The target is a bacterial flavodoxin, with this sequence: MKTLVAYFSATGTTKRIAEMVAKASKSELFEIKPETPYTPEDLNWQDDKSRSSVEMKDQPDFRPPMAETTPDISEYDRIYVGFPIWWYKAPTIVNTFFEGAEWKGKQVALFATSGSSGIDDAWESLKASAPGAVLVAAKRFSSTAFQDEVDTWVKTM

The starting binder is a nanobody, numbered sequentially along its chain: QVQLQESGGGLVQAGGSLRLSCAASGSISSNYPMGWYRQAPGKEREFVAAIANPSFTFYADSVKGRFTISRDNAKNTVYLQMNSLKPEDTAVYYCAVENPIDPEYNYWGQGTQVTVSS

Every structure and outcome described here is a model's prediction, and none comes from an experiment.

## Round 1: P100Y

The first variant is P100Y, in the binder's CDR3 loop, and its predicted binding is far weaker than the starting design's. Pro100 rests against the target's Trp45 and Trp87 and shares a backbone hydrogen bond with Trp87. With tyrosine, no reliable complex emerges, perhaps because the large ring has no room there.

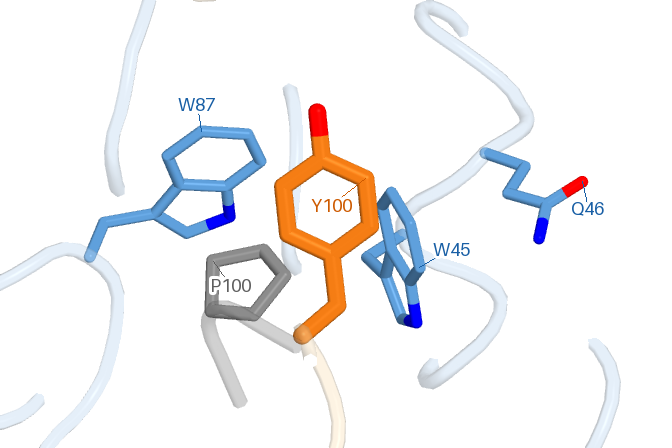
P100Y laid onto the earlier design's pose, with the old side chain in gray, the new one in orange, and target residues Trp45, Gln46 and Trp87 in blue. The close-ups each come from a single predicted structure, whose polar contacts are dashed; only those that persist from model to model count as bonds in the text.

## Round 2: P100F

With P100F, predicted binding is sharply diminished, so the starting sequence remains the working design. Proline's fit against the two target tryptophans again gives way to an uncertain placement. Phenylalanine lacks tyrosine's hydroxyl, which suggests that bulk is the shared problem.

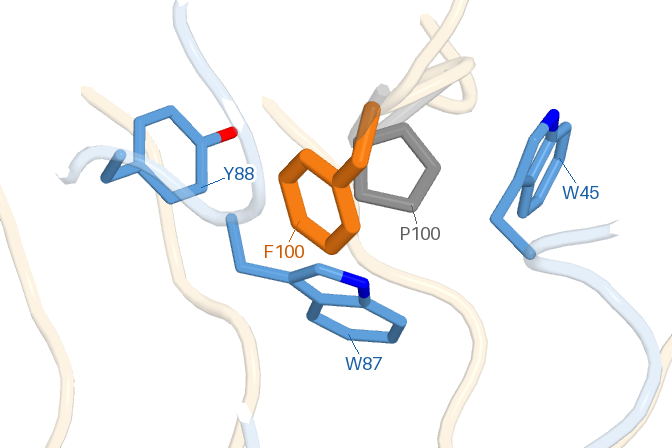
P100F with the target's Trp45, Trp87 and Tyr88.

## Round 3: E98D

The thing to know about E98D, in CDR3, is that it strengthens the predicted interaction, and it joins the working design. Glutamate and aspartate both touch the target's Tyr88 and hydrogen-bond to it. Aspartate keeps the charge on a shorter side chain, which may let the surfaces settle closer. Elsewhere, binder Phe58 gains contact with target Asp121.

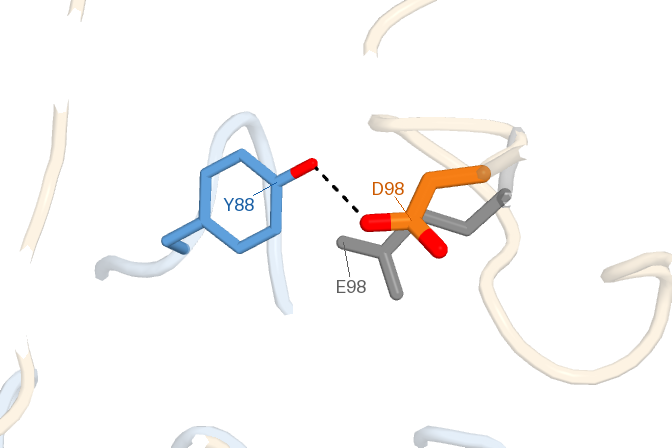
E98D beside the target's Tyr88.

## Round 4: A52V and P103S

Pairing A52V in CDR2 with P103S in CDR3 gives a binder predicted to be tighter than the working design, and both are carried forward. Val52 leans on target Trp87, as alanine did. Position 103 changes more: proline touched target Ser114, while serine sits against Ser116 and hydrogen-bonds to the backbone of Gly115, Ser116 and Ser117, as well as to the Ser117 side chain. Its hydroxyl and backbone NH, both absent from proline, plausibly suit this polar loop.

Binder Asp61 also moves clear of like charges on target Asp121 and Glu124, although binder Glu44 comes close to target Glu149. This round alone cannot divide the credit between the substitutions.

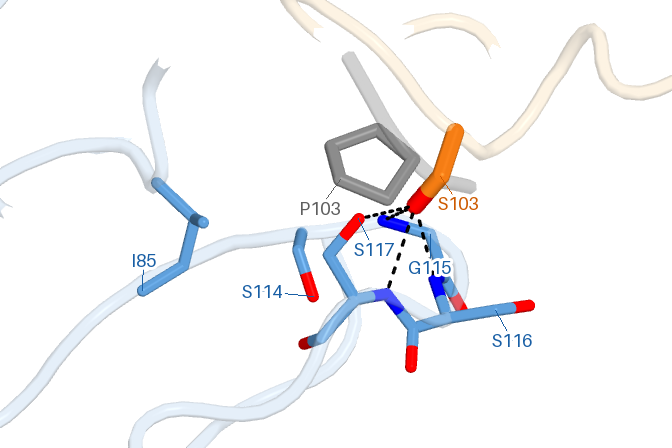
P103S with the target's Ile85 and Ser114 through Ser117.

## Round 5: P100V

Next comes P100V, whose modelled binding is stronger than the working design's, so it is kept. Valine preserves proline's contacts with target Trp45 and Trp87, including the backbone hydrogen bond, and also reaches Tyr88. Next door, binder Ile101 picks up target Leu43. A compact, branched side chain seems to fill this aromatic pocket without crowding it.

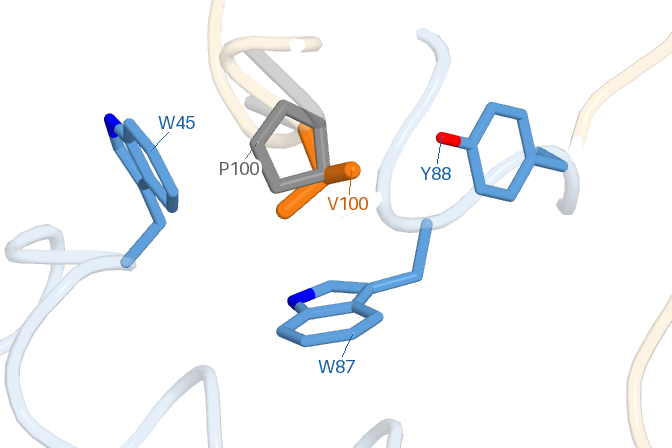
P100V among the target's Trp45, Trp87 and Tyr88.

## Round 6: A50I and I101F

With A50I in CDR2 and I101F in CDR3, predicted binding is greatly diminished, and the pair is dropped. In the working design, Ala50 touches target Tyr88, and Ile101 lies against target Leu43 and Trp86. The variant cannot be placed with confidence. Both substitutions add bulk where the surfaces already meet, so either could be causing a clash.

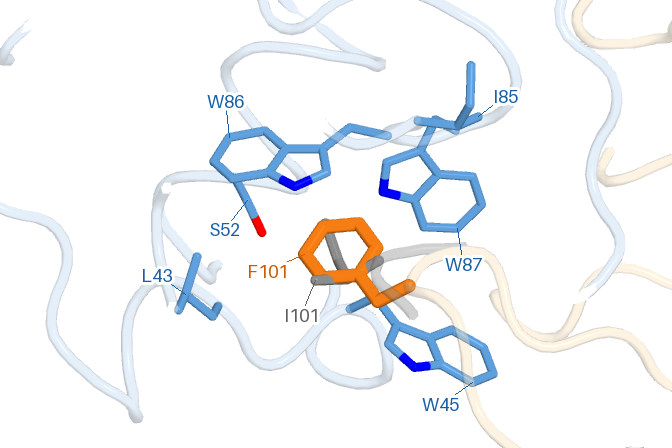
I101F with the target's Leu43, Trp45, Ser52, Ile85, Trp86 and Trp87.

## Round 7: P33E

What matters about P33E, in CDR1, is that it severely weakens the predicted interaction. Pro33 nestles against target Trp45, Trp87 and Tyr88, whereas glutamate yields no dependable pose. Burying a charge among aromatic rings is probably costly, and losing proline's rigidity may hurt too. Proline stays.

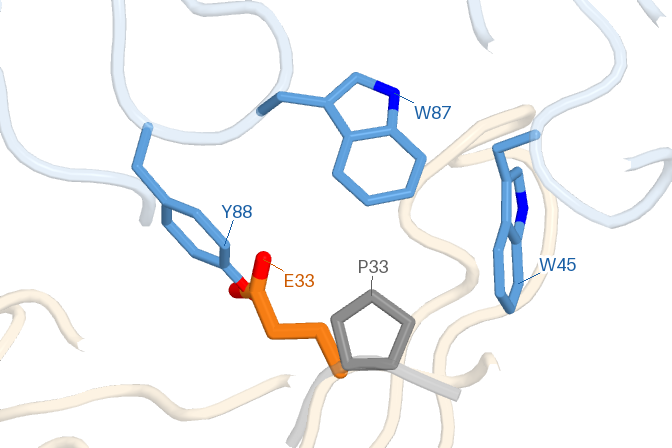
P33E laid onto the earlier design's pose, with the target's Trp45, Trp87 and Tyr88.

## Round 8: S103N

S103N gives a binder expected to be far looser than the working design, and it is set aside. Asparagine keeps most of serine's hydrogen bonds and touches more of the target loop, but it loses the bond to the Ser117 backbone. The longer amide may fit less comfortably, though the contacts do not explain so large a drop.

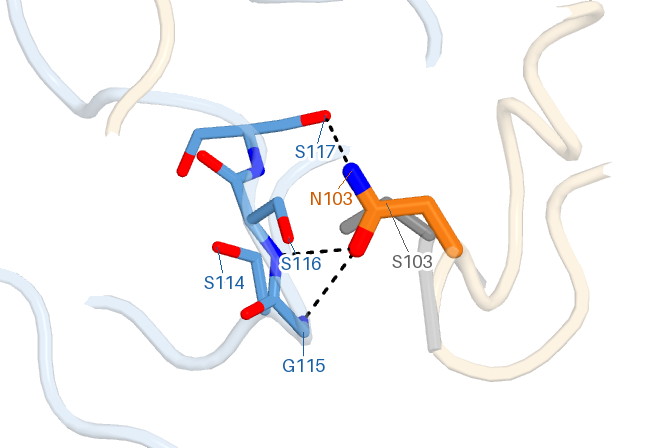
S103N beside the target's Ser114 through Ser117.

## Round 9: A50L and V100M

The variant combining A50L and V100M has much weaker predicted binding than the working design and is not kept. Ala50 and Val100 both touch target Tyr88, with Val100 also meeting Trp45 and Trp87. Their longer replacements leave no convincing complex. Crowding would be consistent with earlier rounds, but neither substitution is tested alone.

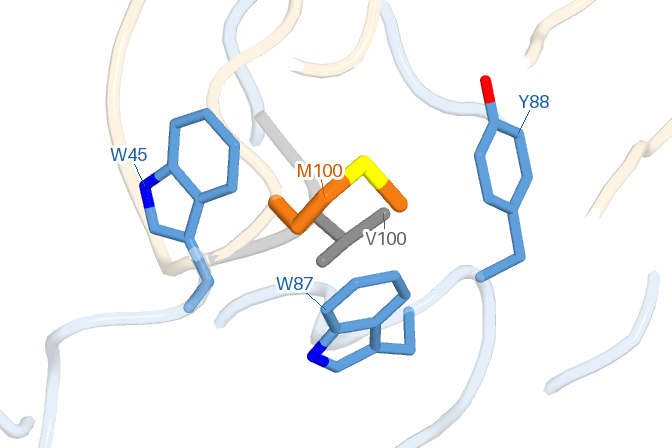
V100M with the target's Trp45, Trp87 and Tyr88.

## Round 10: V100P and E104D

With V100P and E104D, both in CDR3, predicted binding is roughly preserved, and the working design stays as it is. Restoring proline gives up the contact with target Tyr88, and binder Ile101 loses target Leu43. Asp104 touches target Gly115 as glutamate did and adds a hydrogen bond to Ser143. That may offset the losses, although glutamate can make the same bond in a later model.

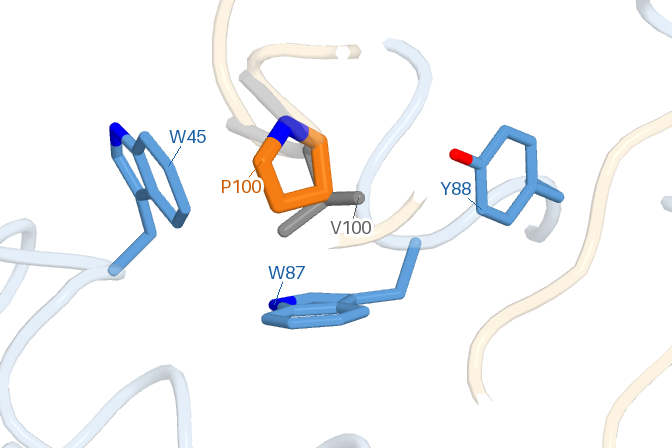
V100P with the target's Trp45, Trp87 and Tyr88.

## Round 11: V52Y and V100M

The thing to know about V52Y with V100M is that the pair greatly weakens the modelled interaction, so both valines stay. Each valine touches target Trp87, and with the larger residues the binder finds no clear position. Methionine at 100 has now appeared in two poor variants, but each time alongside another bulky substitution that could be responsible.

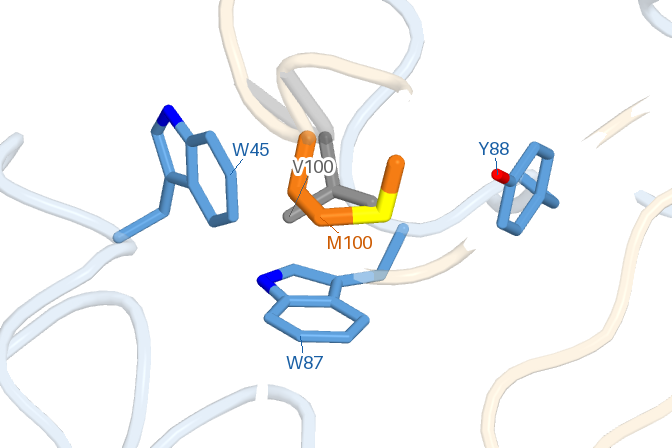
V100M beside the target's Trp45, Trp87 and Tyr88.

## Round 12: S103P

S103P leaves the binder predicted to be looser than the working design, so serine stays. Proline returns to target Ser114 and gives up the hydrogen bonds to Gly115, Ser116 and Ser117, while binder Phe47 loses target Gly118. New contacts, from binder Asn31 to target Asp48 and binder Phe56 to target Lys57, apparently do not compensate. Because Val52 remains in place, this reversal supports a contribution from Ser103 itself.

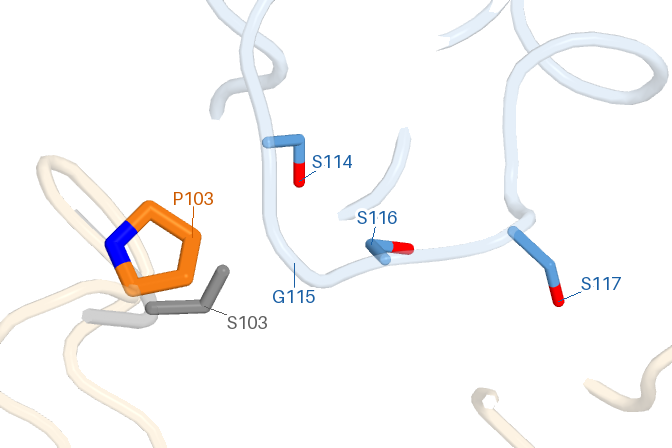
S103P beside the target's Ser114 through Ser117.

## Round 13: P33L and S103W

Here the variant carries P33L and S103W, and its computed binding is far weaker than the working design's. Neither is kept. Pro33 ordinarily meets the target's aromatic cluster while Ser103 bonds to its glycine and serine loop, but this variant has no trustworthy pose. Added bulk at either site could be the cause.

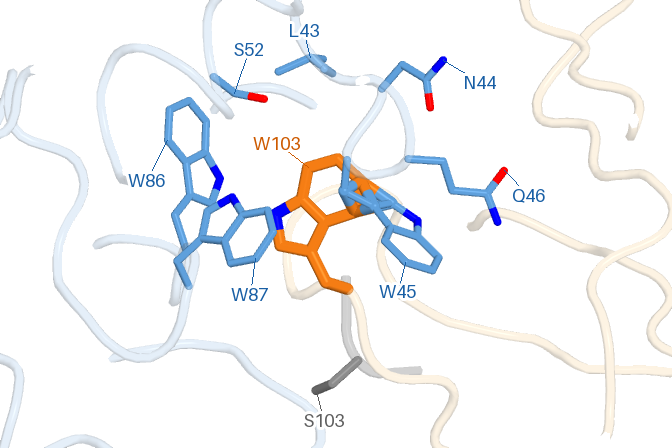
S103W with the target's Leu43 through Gln46, Ser52, Trp86 and Trp87.

## Round 14: N99W

With N99W in CDR3, predicted binding falls steeply, and asparagine stays. Asn99 lies against target Trp45 and can hydrogen-bond to it, while the tryptophan variant cannot be reliably positioned. Aromatic rings often pair well, but there may be no space for one here.

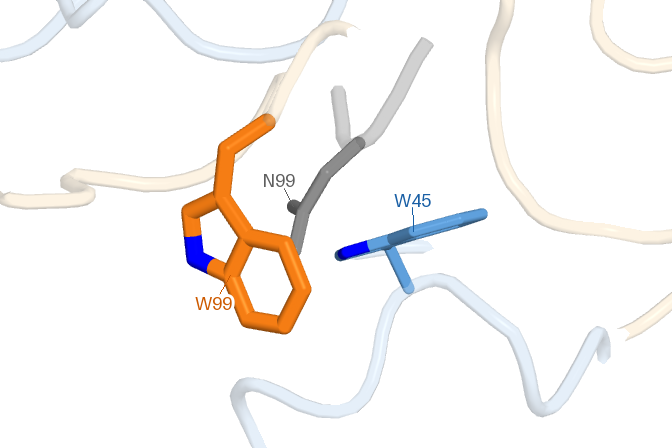
N99W beside the target's Trp45.

## Round 15: N31K and Y105K

Taken together, N31K in CDR1 and Y105K in CDR3 strengthen the predicted interaction, and both enter the working design. Neither position touches the target consistently, before or after, so the contacts do not explain the gain. Extra positive charge might complement the target's acidic residues at a distance, but neither lysine can be singled out.

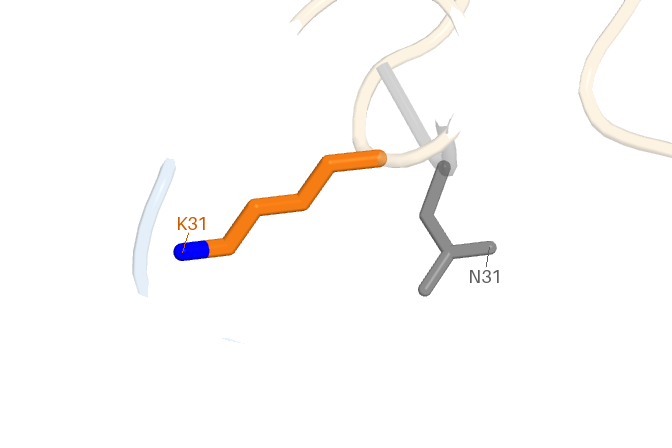
N31K, with no target residue close enough to be drawn.

## Round 16: I101H

I101H produces a binder expected to be looser than the working design, so isoleucine stays. Histidine retains the contacts with target Leu43 and Trp86, adds Trp45, and hydrogen-bonds to the Leu43 backbone. Binder Asn99 gains a hydrogen bond to target Trp45, while binder Tyr32 loses target Gln46. The new contacts may not repay the cost of burying a polar ring in a hydrophobic patch.

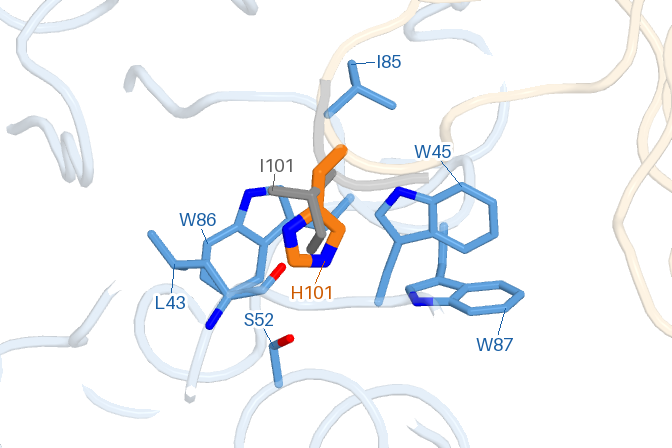
I101H with the target's Leu43, Trp45, Ser52, Ile85, Trp86 and Trp87.

## What this target wants

The best design carries N31K, A52V, E98D, P100V, P103S and Y105K. It is predicted to bind far better than the start, with a confidently modelled interface.

Its sequence is: QVQLQESGGGLVQAGGSLRLSCAASGSISSKYPMGWYRQAPGKEREFVAAIVNPSFTFYADSVKGRFTISRDNAKNTVYLQMNSLKPEDTAVYYCAVDNVIDSEKNYWGQGTQVTVSS

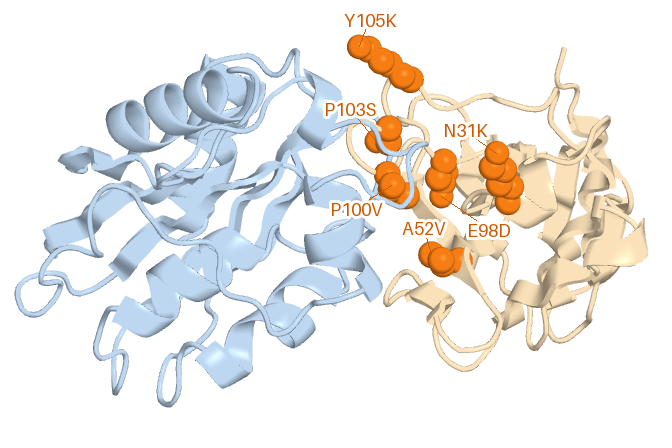
The whole final complex, with the target in pale blue, the binder in pale orange, and side chains that differ from the start as orange spheres.

The predictions favor compact, nonpolar side chains against the target's Trp45, Trp87 and Tyr88. On the binder, that means proline at 33 and valine at 100, whose backbone bonds to Trp87, with Ala50 and Val52 alongside. Nearby, they favor a short aspartate at 98 to hydrogen-bond with target Tyr88, asparagine over tryptophan at 99, and hydrophobic isoleucine at 101 against target Leu43 and Trp86.

At the target's Gly115 to Ser117 loop, the preference is for a small hydrogen-bonding residue, serine, at binder position 103. Lysines at 31 and 105 are favored as a pair, for reasons that remain uncertain.

The changes to avoid are aromatic rings at 99 or 100, glutamate at 33, histidine at 101, and proline or asparagine at 103. Variants that put bulky residues at two contact positions at once also fare badly. In these predictions, a side chain that fits seems to count for more than one that simply touches more of the target.